# Side-chain swaps in a nanobody against an Actinomycetes protein

The target is an unannotated Actinomycetes protein, or possibly one domain of it.

Target sequence: MHQTSQDLPPQVGVVVAYSGADDETARSVAMHISFADPLYLAREDVPADEVEKERQIVTEITRQEGKPEAQIDKIVEGRLSAFYKQVALLEQDYARDDKQKVSKVLSDAGLKVSGFARFKVGA

Starting nanobody, numbered sequentially: QVQLQESGGGLVMTGGSLRLSCAVSGRSVGRLYVAWFRQAPGKEREFVSGMYFLSGETYSADSVKDRFTISRDKTKNTVYLQMNSLKPEDTAVYYCAAIRYPFFGAILEPKGLDYWGQGTQVTVSS

Predicted starting complex, target first:
């Protein structure tokens, strides 16, 4: 298992734990993590109670937009699917090229990410 | 932290168009929800349109959804509001606002947003 560290001005660091040989691509993914700030590695890592909280928030937003009550459940499920793309690294569009998902960038490079951390460097 | 700077406001004739820009600076821009609010004279700030910066999911007030489009440029860390078919009732100061996910507030209300720009004036004349 390899690790890489990426410090970005002014004060964000990223460490990625990965297997594979393409260290340059791993550093590029660390830069993506610094920008995109994912909360979870995979869709499956998102806790069920957080999914339900998001569902309630999105439901209220959808009602406040004036959407017909009969359509709300369908709209919410569509919007909830987009939530995973916001918070899970492997579901995200790649910041350098949004025609690719992060998962494809990793697989094309022969990399498997096992974890990451994003932290404030300095104070 | 996060700083927001609006631009693109001005005077325009009824039926005209403007594009507002909100330049975002700071860390973790990808995890932001960014929204436009407006405040007409004598009225409270009201939600116009918002989006999750990374995913591109958008929300728009019913009164503007057919005329205004929110978008972003991830390479410039900028959110846009394209305003078409402008009417005198669109005259207002337009504010860019943001909050970082996760959040628990009502993001269609001003109190649900943490960061605010200084605003840009849009005036629509007859």
């Amino acid at each position: 298992m390899h690790q890489t560290s990426q410090d970005l001005p002014p004060q964000v660091g990223v460490v990625v734990a990965y297997s594979g040989a393409d260290d340059e691509t791993a550093r590029s993914v660390a830069m993506h993590i610094s920008f995109a700030d994912p909360l979870y590695l995979a869709r499956e890592d998102v806790p069920a109670d957080e999914v339900e909280k998001e569902r309630q928030i999105v439901t209220e937003i959808t009602r406040q937009e004036g959407k017909p009550e009969a359509q709300i459940d369908k709209i919410v499920e569509g919007r909830l699917s987009a939530f995973y793309k916001q918070v899970a690294l492997l579901e995200q569009d790649y910041a350098r090229d949004d025609k690719q998902k992060v998962s494809k960038v990793l697989s094309d490079a022969g990399l498997k990410v096992s974890g990451f951390a994003r932290f404030k460097v300095g104070a | 932290q996060v700083q927001l700077q609006e631009s693109g406001g001005g005077l325009v004739m009824t039926g005209g168009s403007l594009r507002l820009s909100c330049a975002v600076s700071g860390r973790s821009v990808g995890r932001l929800y960014v929204a436009w609010f407006r405040q007409a004279p004598g009225k409270e700030r009201e939600f116009v349109s918002g989006m999750y910066f990374l995913s591109g999911e958008t929300y728009s007030a019913d009164s503007v959804k057919d005329r205004f489009t929110i978008s972003r440029d991830k390479t410039k860390n900028t959110v846009y509001l394209q305003m078409n078919s402008l009417k005198p009732e669109d005259t207002a100061v337009y504010y860019c606002a943001a909050i970082r996910y996760p959040f628990f507030g009502a993001i269609l209300e001003p109190k649900g947003l943490d960061y605010w720009g200084q605003g840009t004036q849009v005036t629509v004349s007859s």

All structures and binding effects here are computed, not measured.

## Ser for Arg at 31

Q: Does Arg31→Ser hurt the binder's predicted binding?

A: No, it helps greatly. In CDR1, Arg31 packs against the target's Asp37 and Leu39 and forms a salt bridge with Asp37. Serine gives these up for a backbone hydrogen bond to the target's Gln86. The pose shifts, so the gain may reflect the overall fit. This design becomes the reference.

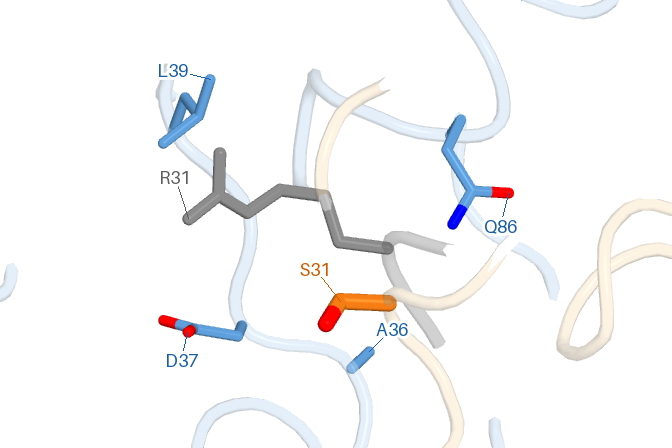
Arg31→Ser (old side chain gray, new orange) beside the target's Asp37, Leu39 and Gln86 (blue). Here and below, any dashes link polar atoms that lie close in one sampled model; the text goes by what most predictions agree on, which may be fewer bonds.

## Leu for Gly at 30

Q: Is Gly30→Leu deleterious to binding?

A: Yes, it is predicted to be. Gly30 in CDR1 hydrogen-bonds backbone to backbone with the target's Phe35. Leucine instead packs against that residue and bonds to the target's Gln86, while the binder's Ser28 and Phe53 lose contacts. Added bulk may unsettle the loop. The reference stays.

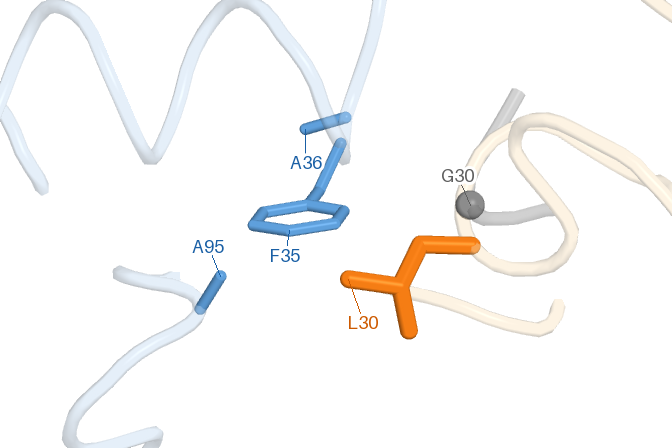
Gly30→Leu with the target's Phe35, Ala36 and Ala95.

## Ile29, Arg31 and Ser109

Q: Are Val29→Ile, Ser31→Arg and Glu109→Ser together positive, negative or null for affinity?

A: Negative, the prediction says, so they are dropped. Binder position 29 only grazes the target's Phe35 either way, and 109 in CDR3 has no lasting contact. Arg31 regains its salt bridge to the target's Asp37, and the pose shifts. The first design makes arginine a suspect, but this one cannot isolate it.

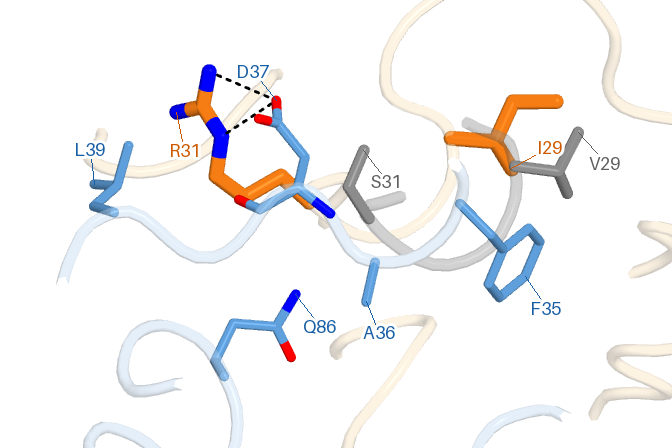
Ser31→Arg and Val29→Ile near the target's Phe35, Asp37, Leu39 and Gln86.

## Ile29, Met34 and Leu103

Q: Can a design with Val29→Ile, Val34→Met and Phe103→Leu out-bind the reference?

A: No, it is predicted to fall far short, with no reliable placement on the target. In the reference, which stays, the binder's Val29 and Val34 make little or no contact, while Phe103 in CDR3 rests against the target's Glu54 and Phe83. Losing that ring may matter, but any of the swaps could be responsible.

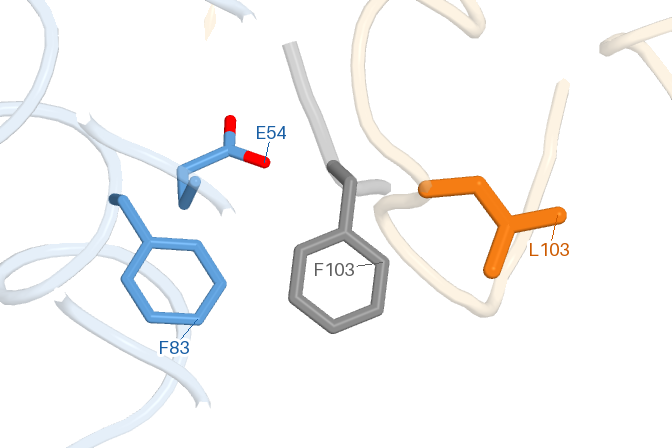
Phe103→Leu, laid onto the earlier pose, with the target's Glu54 and Phe83.

## Arg for Tyr at 33

Q: Is Tyr33→Arg likely to gain or lose affinity?

A: It is likely to lose a great deal, and is discarded. Tyr33 in CDR1 has no consistent target contact, yet the arginine design cannot be placed with confidence. The contacts offer no explanation.

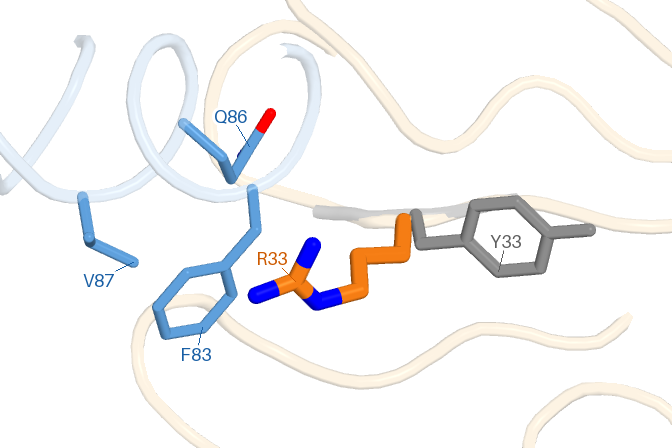
Tyr33→Arg, laid onto the earlier pose, near the target's Phe83, Gln86 and Val87.

## Leu for Tyr at 52

Q: How does the Tyr52→Leu design bind compared with the reference?

A: More tightly, as modelled, and it becomes the reference. Tyr52 in CDR2 packs against the target's Ala82 and Gln86; leucine only brushes Gln86. However, the target's Arg79 gains a salt bridge with the binder's Glu57 and a hydrogen bond with the backbone of its Thr58. Removing the ring may let CDR2 settle differently.

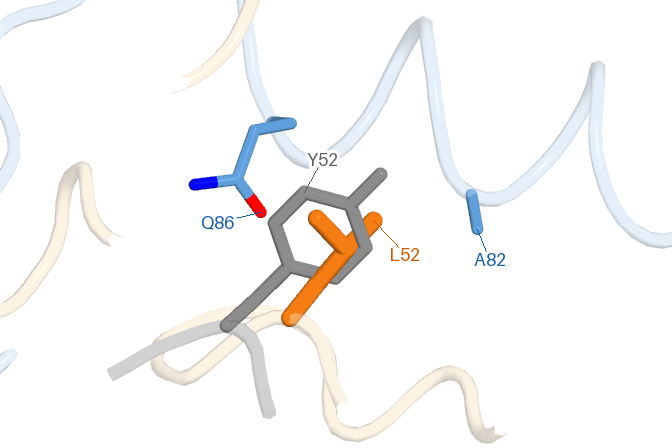
Tyr52→Leu with the target's Ala82 and Gln86.

## Tyr for Phe at 53

Q: Does Phe53→Tyr hurt binding?

A: Yes, severely in the prediction, which yields no dependable pose. Phe53 in CDR2 lies against the target's Phe35. Tyrosine adds only a hydroxyl, which may be too polar or bulky for this spot. Phenylalanine stays.

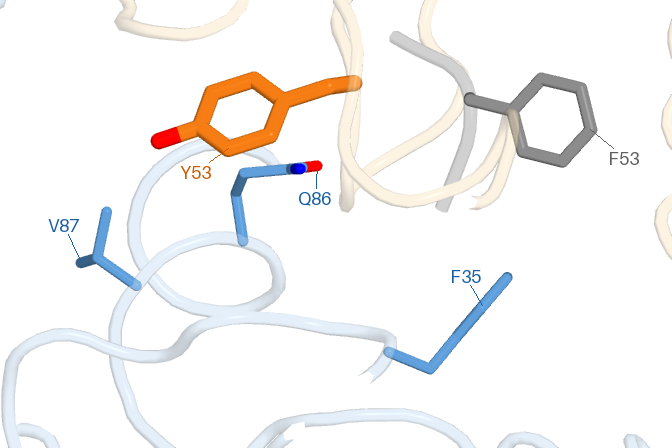
Phe53→Tyr, laid onto the earlier pose, near the target's Phe35, Gln86 and Val87.

## Trp for Tyr at 59

Q: Is Tyr59→Trp deleterious to binding?

A: Yes, strongly so by computation. Tyr59 in CDR2 nestles against the target's Ile61, Glu65 and Arg79, whereas tryptophan just skims its Arg79 and Ala82. The pose shifts, and the binder's Glu57 and Thr58 release the target's Arg79. The larger ring probably fits poorly, and tyrosine is kept.

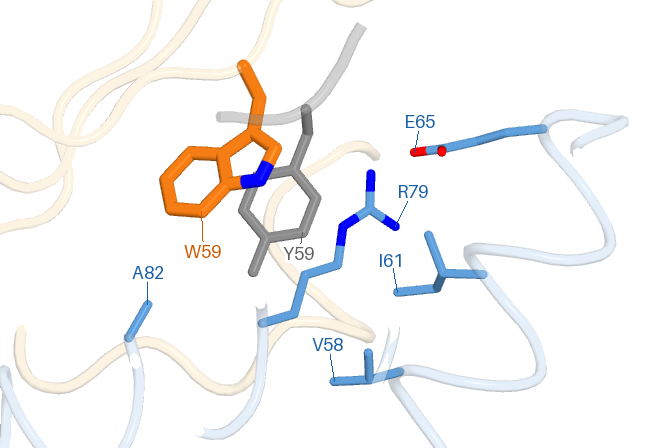
Tyr59→Trp with the target's Ile61, Glu65, Arg79 and Ala82.

## Arg for Leu at 52

Q: Is Leu52→Arg positive, negative or null for affinity?

A: Null, most likely. Where leucine brushes the target's Gln86, arginine hydrogen-bonds to it and packs on the target's Ala82. But the binder's Glu57 and Thr58 lose their bonds to the target's Arg79, so gains and losses may cancel. Leucine remains.

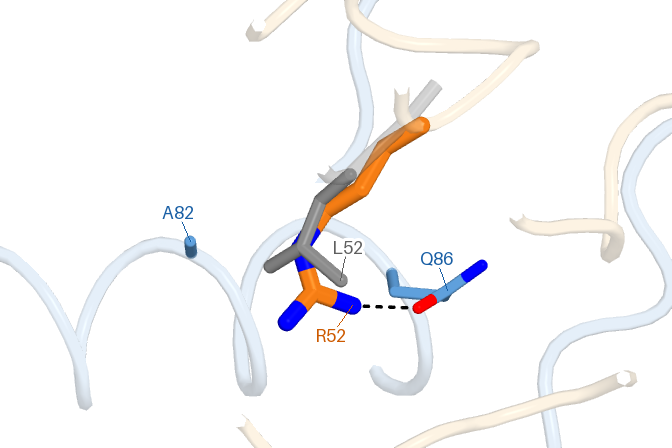
Leu52→Arg with the target's Ala82 and Gln86.

## Phe for Tyr at 101

Q: Can the Tyr101→Phe design out-bind the reference?

A: Yes, it is predicted to, and it takes over as the reference. Tyr101 in CDR3 hydrogen-bonds to the target's Glu54 and packs on its Glu54, Phe83, Gln86 and Val87. Phenylalanine lacks the hydroxyl and holds no consistent contact here, so the contacts leave the gain unexplained.

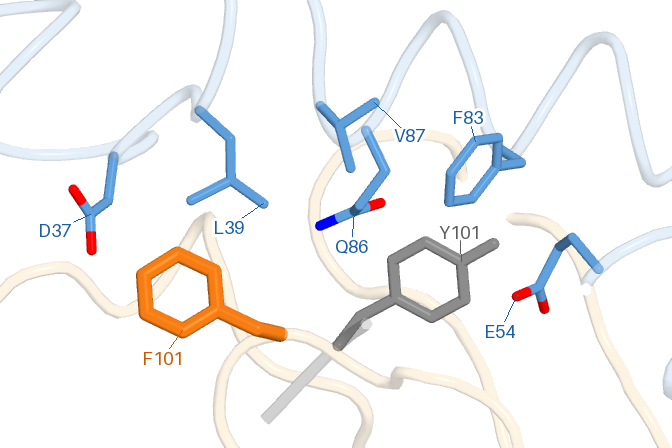
Tyr101→Phe near the target's Glu54, Phe83, Gln86 and Val87.

## Arg for Tyr at 33, with Phe101 present

Q: Is Tyr33→Arg likely to gain or lose affinity in this reference?

A: A large loss is again expected, with no trustworthy pose. The binder's Tyr33 still lacks steady target contacts, so the cause remains unclear. The reference stands.

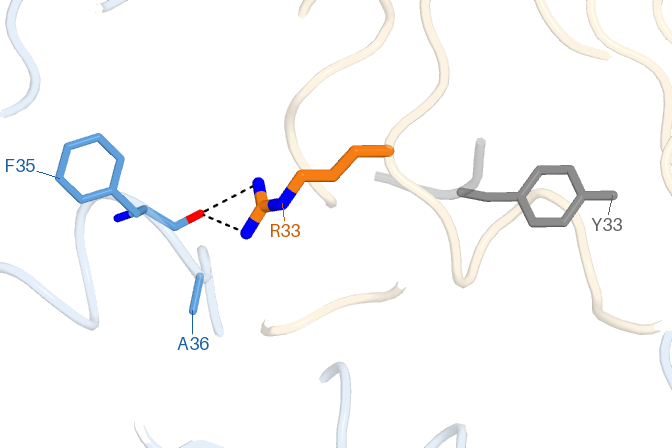
Tyr33→Arg with the target's Phe35 and Ala36.

## Val for Ile at 107

Q: How does the Ile107→Val design bind compared with the reference?

A: Far more weakly, as modelled, and its placement is uncertain. Ile107 in CDR3 packs against the target's Ile61. Valine is one carbon smaller and may weaken a hydrophobic contact that this particular reference relies on. The swap is not kept.

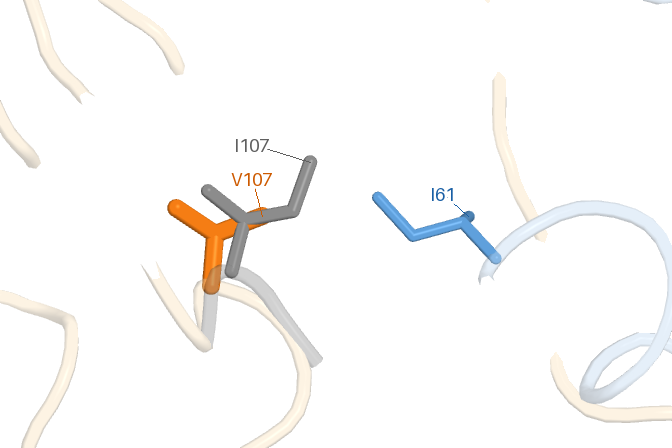
Ile107→Val, laid onto the earlier pose, with the target's Ile61.

## Arg31, Arg33 and Val107

Q: Do Ser31→Arg, Tyr33→Arg and Ile107→Val together hurt binding?

A: No, they are predicted to help, and all are carried forward. Where Ser31 makes only glancing contacts, Arg31 packs on the target's Asp37 and Leu39 and forms a salt bridge with Asp37. Arg33 makes a new salt bridge to the target's Glu54, while Val107 lightly touches its Ile57 and Ile61.

Each swap has fared badly before, alone or in company. Pairing with two acidic target residues may make the thinner packing tolerable, but no single swap can take the credit.

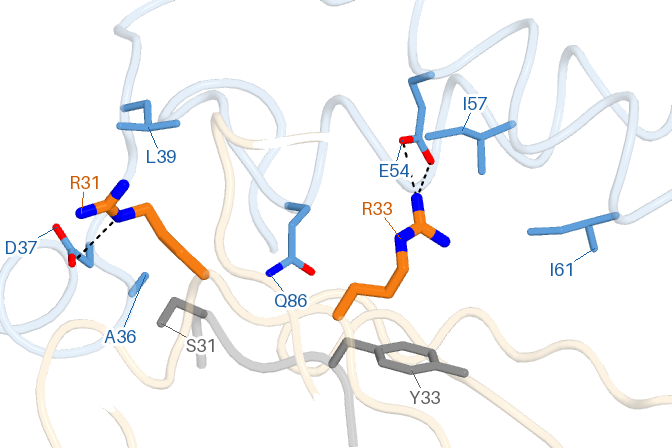
Ser31→Arg and Tyr33→Arg with the target's Asp37, Leu39 and Glu54.

## Leu53, Arg54 and Phe105

Q: Are Phe53→Leu, Leu54→Arg and Gly105→Phe together deleterious to binding?

A: Yes, the predicted loss is large and no convincing pose emerges, so the reference stays. There, the binder's Phe53 grazes the target's Gln86, and its Gly105 the target's Ile57. Leu54 in CDR2 sits among the target's Phe35, Ala36, Gln86 and Gln92. A charge may suit that partly nonpolar site poorly, though the swaps cannot be separated.

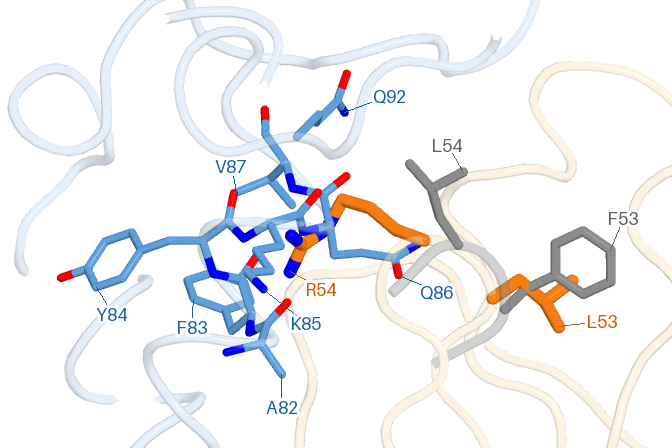
Leu54→Arg and Phe53→Leu, laid onto the earlier pose, near the target's Gln86, Val87 and Gln92.

## Thr for Leu at 52

Q: Is Leu52→Thr positive, negative or null for affinity?

A: Strongly negative, most likely, despite extra CDR1 contacts. The binder's Leu52 now packs on the target's Ala82 and Gln86, but threonine reaches only Gln86. Since leucine and arginine both outdo tyrosine or match the reference, this position may prefer length without a ring. Leucine is kept.

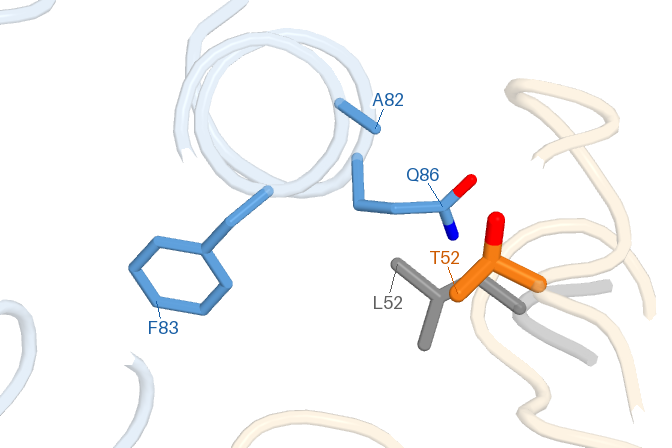
Leu52→Thr with the target's Ala82, Phe83 and Gln86.

## What the target wants

The best design carries Tyr33→Arg, Tyr52→Leu, Tyr101→Phe and Ile107→Val, with Arg31 restored. It is predicted to bind far better than the start, with a confidently modelled interface.

Final sequence: QVQLQESGGGLVMTGGSLRLSCAVSGRSVGRLRVAWFRQAPGKEREFVSGMLFLSGETYSADSVKDRFTISRDKTKNTVYLQMNSLKPEDTAVYYCAAIRFPFFGAVLEPKGLDYWGQGTQVTVSS

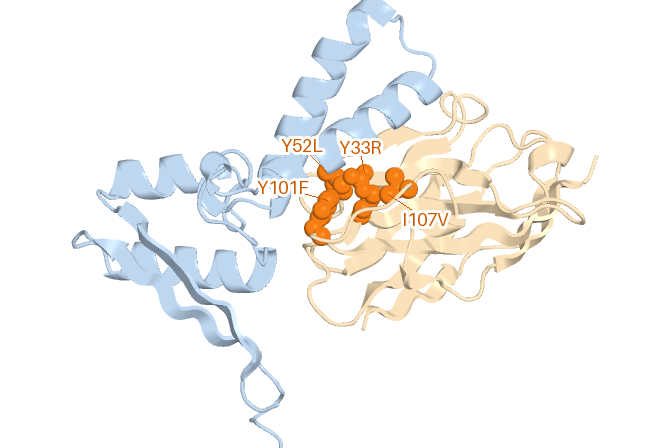
The final complex, target pale blue and binder pale orange, with side chains that differ from the start as orange spheres.

The predictions favor hydrophobic side chains against the target's helices. The binder's Phe101 covers the target's Phe83, Gln86 and Val87, its Phe104 and Leu108 lie along the helix from Glu50 to Gln64, and its Leu54 meets the target's Phe35 and Ala36. Backbone hydrogen bonds also hold the target's Gln86.

Complementary charges complete the interface: the binder's Arg31, Arg33 and Glu57 pair with the target's Asp37, Glu54 and Arg79, respectively. The two arginines are favored only in combination with Val107 in the late design, so a salt bridge alone promises little.

Elsewhere on the binder, the predictions favor glycine at 30, leucine or arginine at 52, phenylalanine at 53 and tyrosine at 59. They argue against Leu30, Thr52, Tyr53 and Trp59, and against introducing Arg33 or Val107 on its own.